The surface to cover on this target is mostly helical: a few nonpolar patches, one broad tryptophan among them, ringed by charged side chains. The target is an HTH arsR-type domain-containing protein from unclassified Candidatus Bathyarchaeota, and the binder is a nanobody. Domains of this family typically bind DNA. Structures and outcomes here are computed, not measured: a structure prediction model's own score for the interface is the basis for judging each sequence change.

Target sequence: MEETKERHQRYLRAMNNPVRRKILRELKGGSATIEDLKTRTDLDEKTLSWHLDILEWGYCVEKQMKDNRVYYLLTKEGSVIDYIDK
Starting nanobody sequence: EVQLVESGGGLVEAGGSLRLSCVASGLTLDDIFMAWFRQVPGQEREFVSHIFFGLPSSYYADSVKGRFTISRDNAKNAMYLQMNELKPDDTAVYYCAAIDDNTDNTDLDDGIKFWGQGTQVTVSS

In silico complex, binder last:
Amino acid sequence: MEETKERHQRYLRAMNNPVRRKILRELKGGSATIEDLKTRTDLDEKTLSWHLDILEWGYCVEKQMKDNRVYYLLTKEGSVIDYIDK
Amino acid sequence: EVQLVESGGGLVEAGGSLRLSCVASGLTLDDIFMAWFRQVPGQEREFVSHIFFGLPSSYYADSVKGRFTISRDNAKNAMYLQMNELKPDDTAVYYCAAIDDNTDNTDLDDGIKFWGQGTQVTVSS
Repeated sequence: MEETKERHQRYLRAMNNPVRRKILRELKGGSATIEDLKTRTDLDEKTLSWHLDILEWGYCVEKQMKDNRVYYLLTKEGSVIDYIDK
Repeated sequence: EVQLVESGGGLVEAGGSLRLSCVASGLTLDDIFMAWFRQVPGQEREFVSHIFFGLPSSYYADSVKGRFTISRDNAKNAMYLQMNELKPDDTAVYYCAAIDDNTDNTDLDDGIKFWGQGTQVTVSS
């Protein structure tokens, strides 16, 4: 399978934002709902939804449905935030 | 030159339906957020819904959830808002907006790059 230049460019665009990097850091401890992230980031829900969609598009987070609630969790790609922001 | 053109507004009785359209020119929608906002004269502009063209993802303000559906047609470079079960409180000018993701936005409104001219929706009782 060709790891496309496009996939890498999406990842870089998703990571190239301090607000999105803050969201990724808050997910290091495990999956979180949007309500959890609102409290931890002080962002409103419409703004969080906006950034989370970009992070998902960039392969940095994924959604998990559990008990009729959506949880966000880091992907392998998203978990490298520790190495970028040290 | 980027242009966003709304259409589909009009007068409708309460309980009725309308479908708004926003057609973009000068802008490729593949990996961009677009949104609907509305404004009643003398009030602040209210967020209605957004859609990300990079994924089948959408988000709605609580005041319209379950009644409004945002959608897209990539072939027509267009976004739509299906408005059902309309109420007099839905009366407003509805605006299409395109959002720029290249800034450090802590508020979605700060990322809006382009606005349409607006289309009037009037819901009579």

Numbering runs sequentially along each chain, not by an antibody scheme. On the target, W50 sits near the center, with K46, T47, S49, D53, I54 and W57 on the same helical face and R13, N17 and P18 to one side. In the starting model, the binder's CDR1 and CDR2 cover W50, D53 and W57, while CDR3 reaches from R13 across to K46.

## Positions 99, 102, 104 and 111

In CDR3, binder I99 packs on target W50 and D104 on target P18, while N102 and G111 have no steady contact. Does combining I99→L, N102→S, D104→T and G111→A hurt the binder's binding?

Prediction: No, it helps. All four mutations carry forward. L99 stays on W50, T104 gains a backbone hydrogen bond to target N17, and A111 now reaches W50. The added methyl of alanine plausibly supplies that last contact, but the four changes cannot be credited separately.

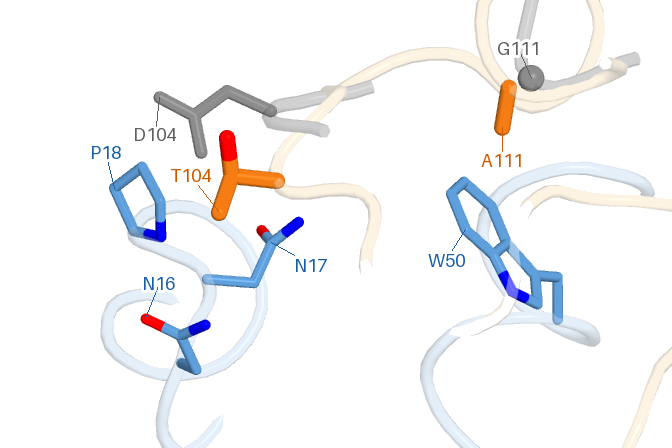
Close-up of D104→T and G111→A near target N16, N17, P18 and W50, with old side chains gray, new ones orange and target residues blue. Here and below, any dashes link polar atoms that lie close in one sampled model; the discussion ignores those that don't recur across predictions.

## Positions 55, 59, 105 and 108

In CDR2, binder L55 packs on target E56 and W57, and Y59 on E45, K46 and S49. In CDR3, N105 has a backbone hydrogen bond to N17, and L108 covers T47 and W50. Is the candidate with L55→Y, Y59→T, N105→S and L108→I predicted to be the better binder?

Prediction: No, it is predicted far worse, and the best design so far stays. Y55 gains a hydrogen bond to target E56, but T59 keeps only S49. Losing tyrosine's broad ring may cost more than the new bond returns.

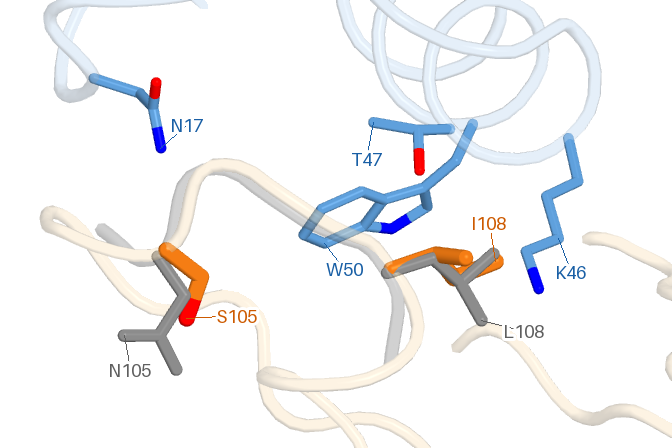
Close-up of L108→I and N105→S near target N17, K46, T47 and W50.

## Positions 54, 56 and 103

Binder G54 sits at the edge of target W57, P56 touches nothing steadily, and T103 packs on W50. Do G54→P, P56→G and T103→S together reduce the binder's affinity for the target?

Prediction: No, they leave it about as it is, and none is kept. P54 packs on target W57, while S103 moves to N16 and binder H50 loses its hydrogen bond to S49. Gains and losses may simply offset.

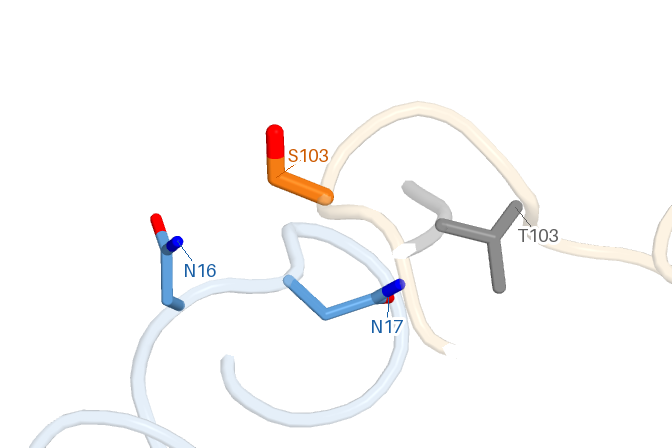
Close-up of T103→S near target N16 and N17, with the old binder laid onto the new pose.

## Positions 32, 103 and 109

Binder I32 has no steady contact, T103 packs on target W50, and D109 forms a salt bridge with target K46. Does the set I32→R, T103→S and D109→E hurt the binder's binding?

Prediction: No, it helps, and all three mutations carry forward. S103 now has a backbone hydrogen bond to target N17, and E109 keeps the salt bridge while also packing on K46, despite sitting near the like-charged D44. Glutamate's longer side chain may explain the extra packing; the gain itself belongs to the trio.

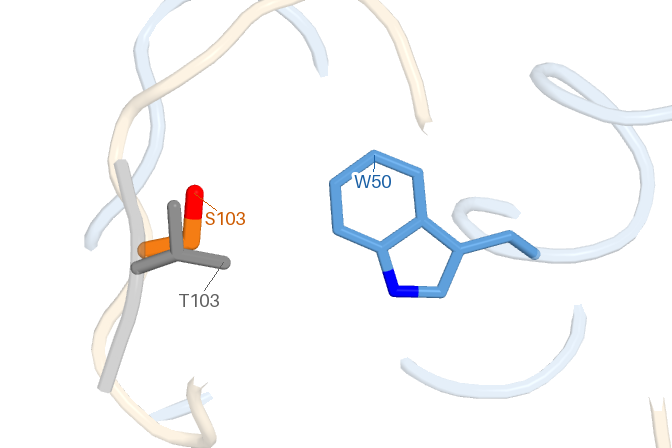
Close-up of T103→S near target W50.

## Positions 31, 59, 106 and 109

Binder D31 has a backbone hydrogen bond to target R13 and also bonds to and packs on W57. Y59 covers E45, K46 and S49, T106 touches V19 and H51, and E109 holds K46. Is the candidate with D31→V, Y59→R, T106→L and E109→D predicted to be the better binder?

Prediction: No, it is predicted far worse, so the best design so far stands. V31 has no steady contact, and R59 keeps S49 and bonds to Y72 but leaves E45 and K46. A positive side chain is probably a poor neighbor for K46. L106 and D109 largely hold their places.

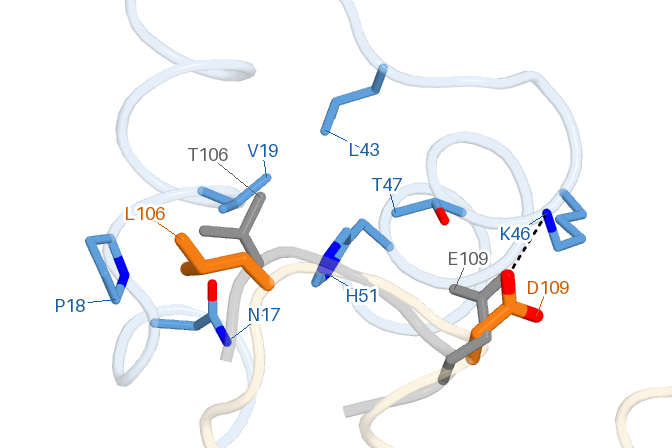
Close-up of T106→L and E109→D near target N17, P18, V19, L43, K46, T47 and H51.

## Positions 54, 59, 106 and 107

Here binder G54 grazes target W57, Y59 packs on E45, K46 and S49, T106 meets V19 and H51, and D107 lies at the fringe of L43, T47 and W50. Do G54→T, Y59→I, T106→I and D107→T reduce the binder's affinity for the target?

Prediction: Yes, they reduce it sharply, and none is kept. T54 does pack on W57, and I106 keeps its contacts, but I59 retains only S49. Isoleucine lacks tyrosine's ring and hydroxyl, which may matter beside this partly charged patch.

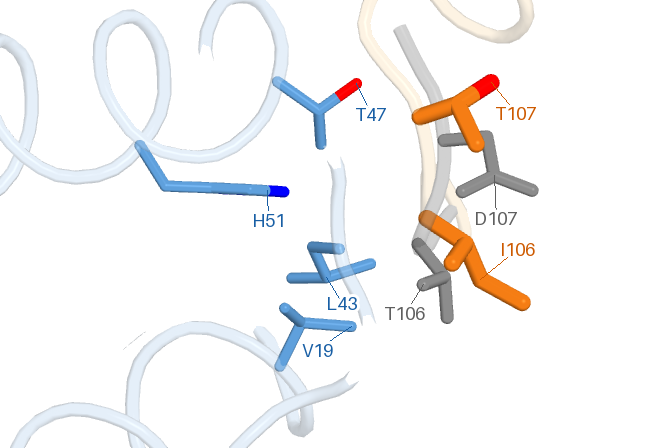
Close-up of T106→I and D107→T near target V19, L43, T47 and H51.

## Positions 31, 54, 59 and 102

Binder D31 contacts target R13 and W57, G54 grazes W57, Y59 spans E45, K46 and S49, and S102 touches nothing steadily. Does the combination D31→Y, G54→T, Y59→H and S102→H hurt the binder's binding?

Prediction: Yes, it is expected to hurt binding, though less drastically than some other sets; the best design so far remains. Y31 loses its steady contacts, H59 keeps only S49, and H102 merely brushes R13. Histidine's smaller ring may not cover what tyrosine does.

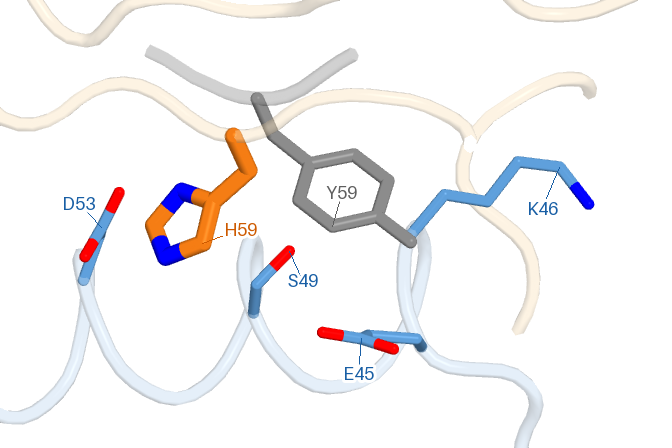
Close-up of Y59→H near target E45, K46, S49 and D53.

## Positions 33, 55, 59 and 104

Binder F33 packs on target W50, D53 and I54, L55 on E56 and W57, and Y59 on E45, K46 and S49; T104 skims N16, N17 and P18. Is the candidate with F33→L, L55→I, Y59→N and T104→S predicted to be the better binder?

Prediction: No, it is predicted far worse, and nothing carries forward. L33 keeps W50 and I54, I55 even adds D53, and S104 packs on P18, yet N59 holds only S49. Asparagine's small polar side chain offers less surface than tyrosine, a likely part of the loss.

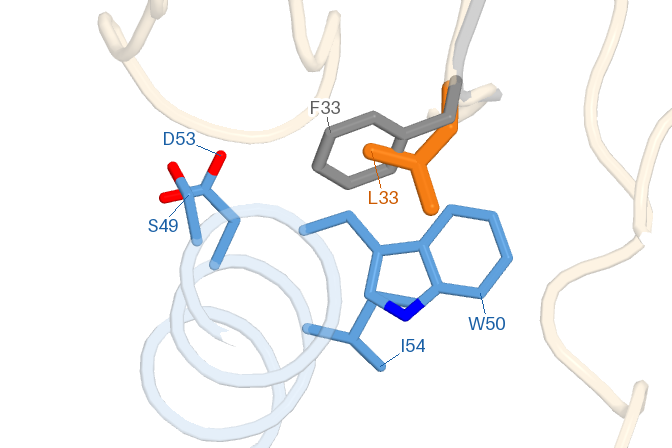
Close-up of F33→L near target S49, W50, D53 and I54.

## Positions 31, 52, 59 and 107

Binder D31 engages target R13 and W57, F52 packs on D53, I54 and W57, Y59 covers E45, K46 and S49, and D107 is peripheral. Do D31→N, F52→Y, Y59→W and D107→E reduce the binder's affinity for the target?

Prediction: Yes, they reduce it strongly, and the best design so far is unchanged. N31 and W59 have no steady contacts, Y52 keeps only W57, and E107 sits near the like-charged D44. Tryptophan is aromatic but bulkier than tyrosine, so size may be the problem at 59.

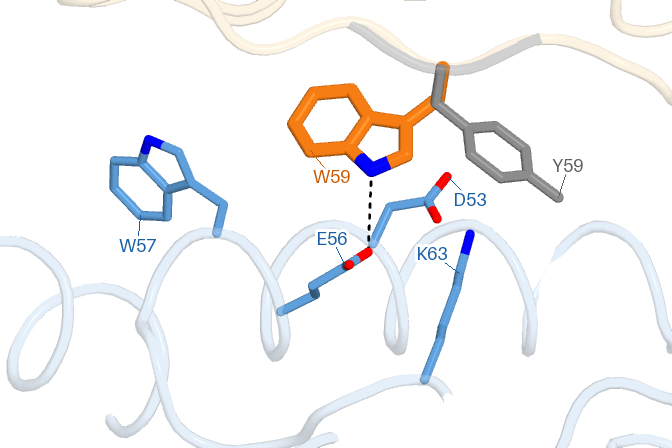
Close-up of Y59→W near target D53, E56, W57 and K63, with the old binder laid onto the new pose.

## Positions 31, 33 and 108

Binder D31 contacts target R13 and W57, F33 packs on W50, D53 and I54, and L108 packs on W50 with a backbone hydrogen bond to T47. Does the trio D31→M, F33→L and L108→Y hurt the binder's binding?

Prediction: No, binding is expected to be essentially unchanged, and the trio is not kept. M31 retains the backbone bond to R13 and packs on W57, L33 keeps W50, and Y108 covers K46 and W50. The retained contacts may explain why so little shifts.

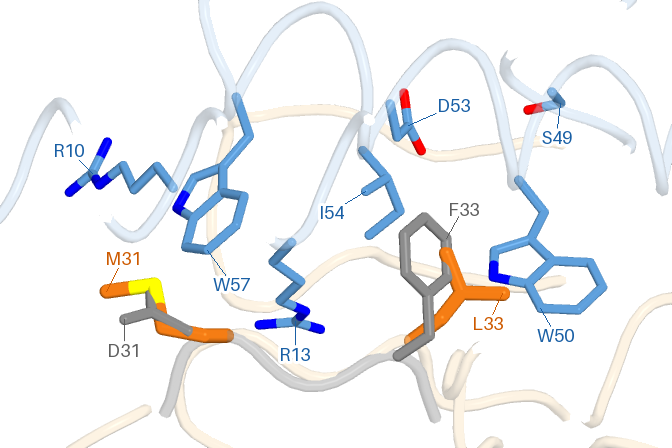
Close-up of D31→M and F33→L near target R10, R13, S49, W50, D53, I54 and W57.

## Positions 52, 99 and 108

Binder F52 packs on target D53, I54 and W57, L99 on W50, and L108 on W50 with a backbone bond to T47. Is the candidate with F52→Y, L99→V and L108→V predicted to be the better binder?

Prediction: No, it is predicted far worse, so all three are dropped. The model gives no trustworthy placement, leaving no new contacts to read. Two leucines shrinking to valine probably remove nonpolar surface near W50, but the mutations are not separated.

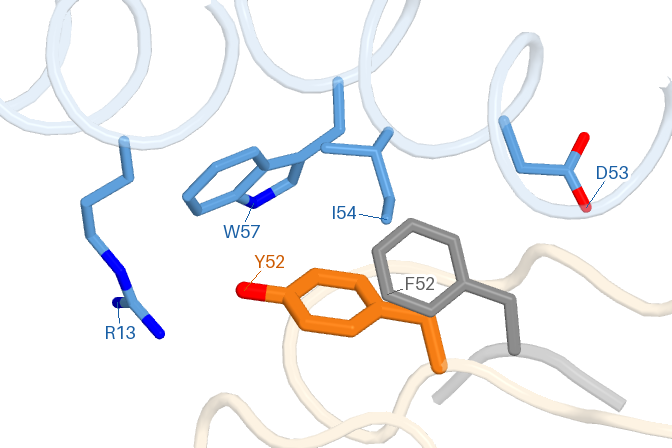
Close-up of F52→Y near target R13, D53, I54 and W57.

## Positions 33, 57, 101 and 104

Binder F33 packs on target W50, D53 and I54, S57 hydrogen-bonds to D53, D101 forms a salt bridge with R13, and T104 skims N16, N17 and P18. Do F33→I, S57→V, D101→T and T104→V reduce the binder's affinity for the target?

Prediction: Yes, by a large margin, and the best design so far stays. No dependable pose emerges, so the new contacts are unknown. Threonine has no charge to pair with R13, and valine cannot hydrogen-bond to D53 through its side chain; either loss could contribute.

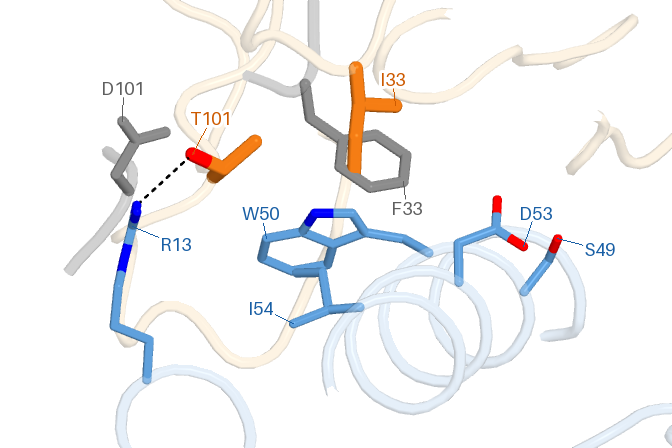
Close-up of F33→I and D101→T near target R13, S49, W50, D53 and I54.

## Positions 33, 55 and 111

Binder F33 covers target W50, D53 and I54, L55 packs on E56 and W57, and A111 touches W50. Does the set F33→L, L55→Y and A111→L hurt the binder's binding?

Prediction: Yes, it is expected to hurt binding badly, and none is kept. Yet L33 and L111 both pack on W50, and Y55 adds a hydrogen bond to E56. Binder H50 loses its bond to S49, and D101 its packing on R13. These shifts do not clearly explain so large a drop.

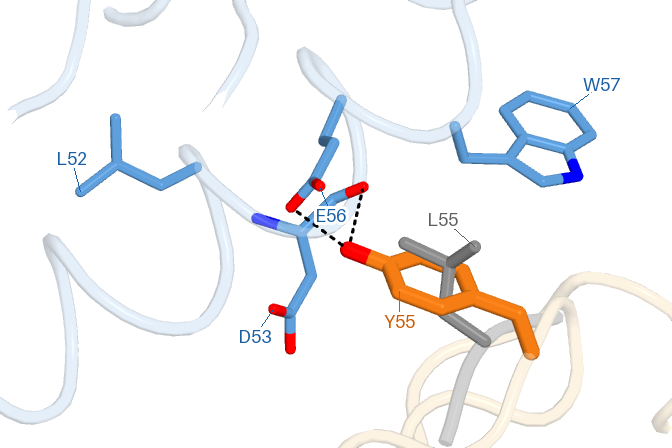
Close-up of L55→Y near target L52, D53, E56 and W57.

## Positions 33, 57, 59 and 101

Binder F33 packs on target W50, D53 and I54, S57 bonds to D53, Y59 covers E45, K46 and S49, and D101 pairs with R13. Is the candidate with F33→L, S57→D, Y59→W and D101→S predicted to be the better binder?

Prediction: No, it is predicted far worse, and the best design so far holds. The interface cannot be placed with confidence. On charge alone, D57 would probably be repelled by D53, and S101 gives up the ionic partner for R13.

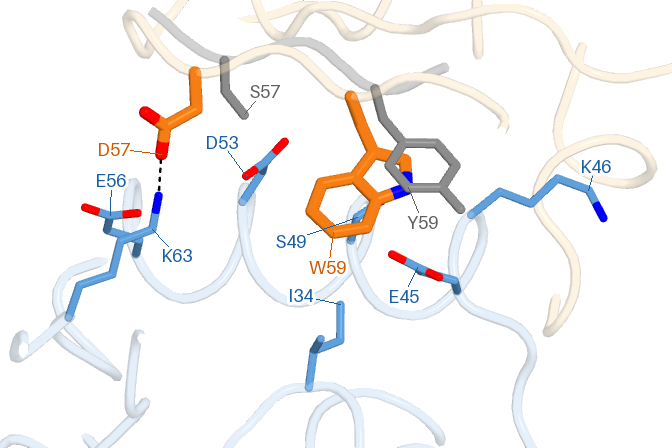
Close-up of Y59→W and S57→D near target I34, E45, K46, S49, D53, E56 and K63.

## Positions 31, 33 and 52

Binder D31 meets target R13 and W57, F33 packs on W50, D53 and I54, and F52 on D53, I54 and W57. Do D31→N, F33→G and F52→P reduce the binder's affinity for the target?

Prediction: Yes, they reduce it greatly, and all are left out. N31 only grazes R13, G33 has no steady contact, and P52 keeps just D53. Binder F53 does pack on W57, but the overall loss of nonpolar side-chain surface is a plausible cause.

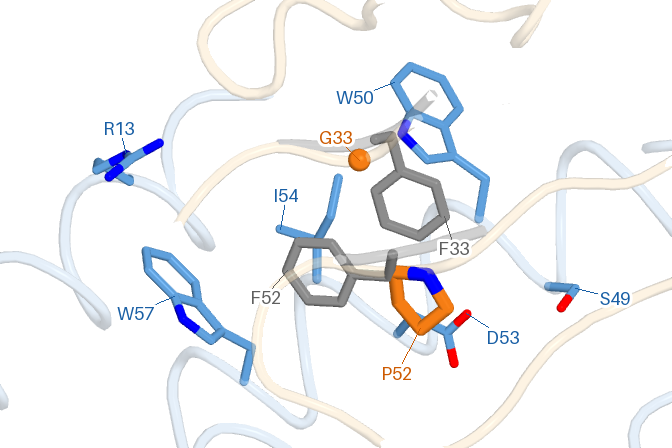
Close-up of F52→P and F33→G near target R13, S49, W50, D53, I54 and W57.

## Positions 33, 103 and 111

Binder F33 covers target W50, D53 and I54, S103 has a backbone hydrogen bond to N17, and A111 packs on W50. Does the trio F33→W, S103→V and A111→W hurt the binder's binding?

Prediction: Yes, it is expected to hurt binding severely, so the best design so far stays. The modelled placement is too uncertain to list new contacts. Two added tryptophans may be too bulky around W50, though the trial cannot say which matters.

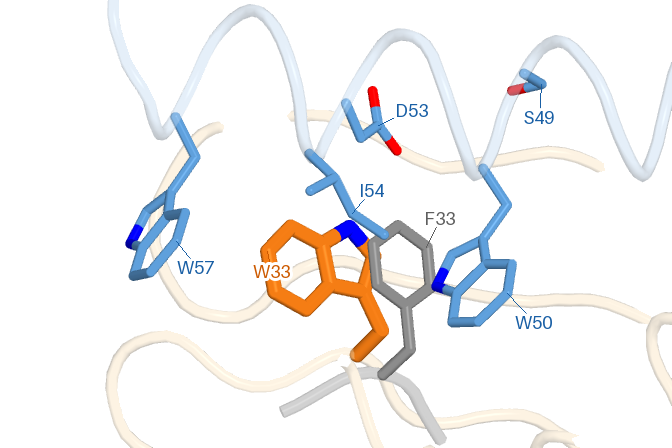
Close-up of F33→W near target S49, W50, D53, I54 and W57.

## Positions 33, 55, 59 and 108

Binder F33 packs on target W50, D53 and I54, L55 on E56 and W57, Y59 on E45, K46 and S49, and L108 on W50. Is the candidate with F33→Y, L55→H, Y59→Q and L108→S predicted to be the better binder?

Prediction: No, it is predicted far worse, and no mutation is retained. Again, the complex has no reliable pose. All four replacements are more polar than what they replace, which probably weakens nonpolar packing.

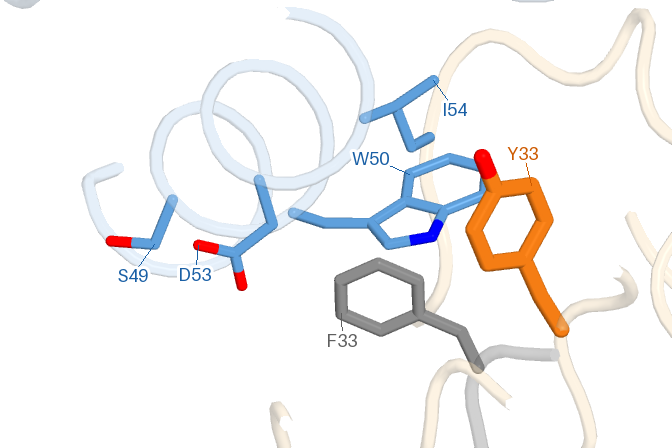
Close-up of F33→Y near target S49, W50, D53 and I54.

## Positions 33, 54 and 105

Binder F33 packs on target W50, D53 and I54, G54 grazes W57, and N105 has a backbone hydrogen bond to N17. Do F33→E, G54→A and N105→S reduce the binder's affinity for the target?

Prediction: No, they leave it about as it is, and the best design so far is kept. E33 still packs on W50 but faces the like-charged D53; A54 packs on W57, and S105 keeps its backbone bond and adds W50. Binder D31 gains a salt bridge with R13, which may offset the repulsion at 33.

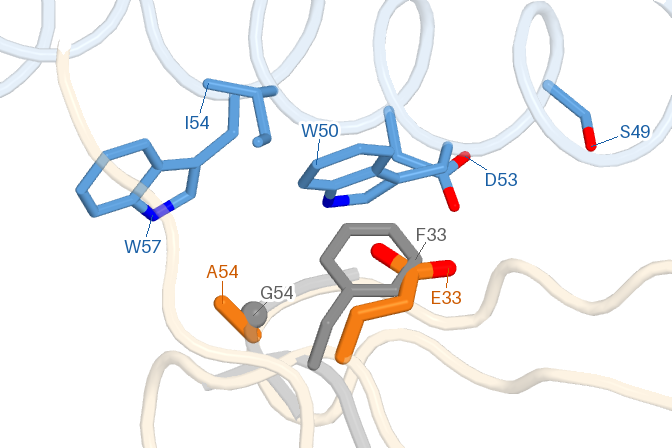
Close-up of F33→E and G54→A near target S49, W50, D53, I54 and W57.

## Positions 33, 54 and 112

Binder F33 covers target W50, D53 and I54, G54 barely meets W57, and I112 has no steady contact. Does the set F33→A, G54→P and I112→V hurt the binder's binding?

Prediction: No, it helps, and all three mutations carry forward. A33 keeps only W50, but P54 packs on W57, binder H50 now packs on W50, and D31 gains a salt bridge with R13. The smaller alanine may leave room for neighbors, though the gain cannot be assigned to one mutation.

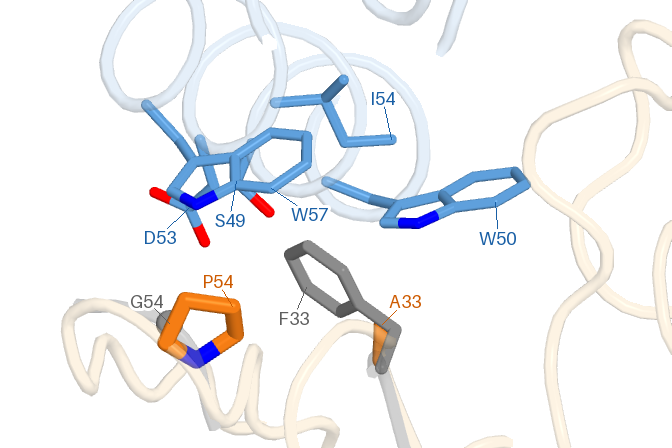
Close-up of F33→A and G54→P near target S49, W50, D53, I54 and W57.

This last candidate is the best overall, predicted far better than the starting design. It carries I32→R, F33→A, G54→P, I99→L, N102→S, T103→S, D104→T, D109→E, G111→A and I112→V.

Final nanobody sequence: EVQLVESGGGLVEAGGSLRLSCVASGLTLDDRAMAWFRQVPGQEREFVSHIFFPLPSSYYADSVKGRFTISRDNAKNAMYLQMNELKPDDTAVYYCAALDDSSTNTDLEDAVKFWGQGTQVTVSS

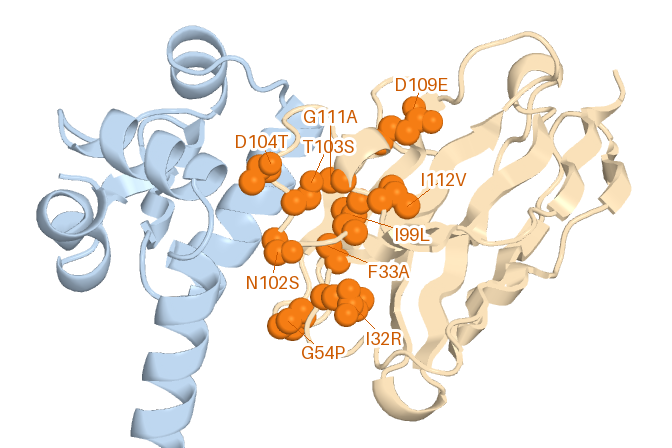
The whole final complex, with the target pale blue, the binder pale orange and side chains that differ from the start shown as orange spheres.

## What this target wants from a binder

The predictions favor keeping tyrosine at binder position 59, against target E45, K46 and S49. Every replacement tried there, whether small, charged, nonpolar or a different aromatic, belongs to a losing set, though always alongside other mutations. With the same caution, they favor phenylalanine at 52 and leucine at 55, the nonpolar pair beside D53 and W57.

For target R13, they favor aspartate at 101, whose salt bridge neither serine nor threonine can replace. Aspartate at 31 also suits R13, but methionine is tolerated in one set, so its charge is not strictly required. Serine at 57 suits D53; valine and aspartate there appear only in poor candidates.

Around W50, size needs restraint. Position 33 accepts alanine in the best design, and leucine or glutamate in sets that break even, so a large aromatic is not needed. Alanine at 111 fits, while leucine and tryptophan come with large losses. Leucine at 99 and 108 is a sound nonpolar choice, although tyrosine at 108 is tolerated once.

Proline at 54 packs on W57 and never appears in a losing set; threonine makes the same contact but appears only in losing ones. Glutamate at 109 suits K46. What to avoid, on these predictions, is negative charge added near D53 or D44 without compensation, bulk crowded against W50, and the loss of Y59's broad contact.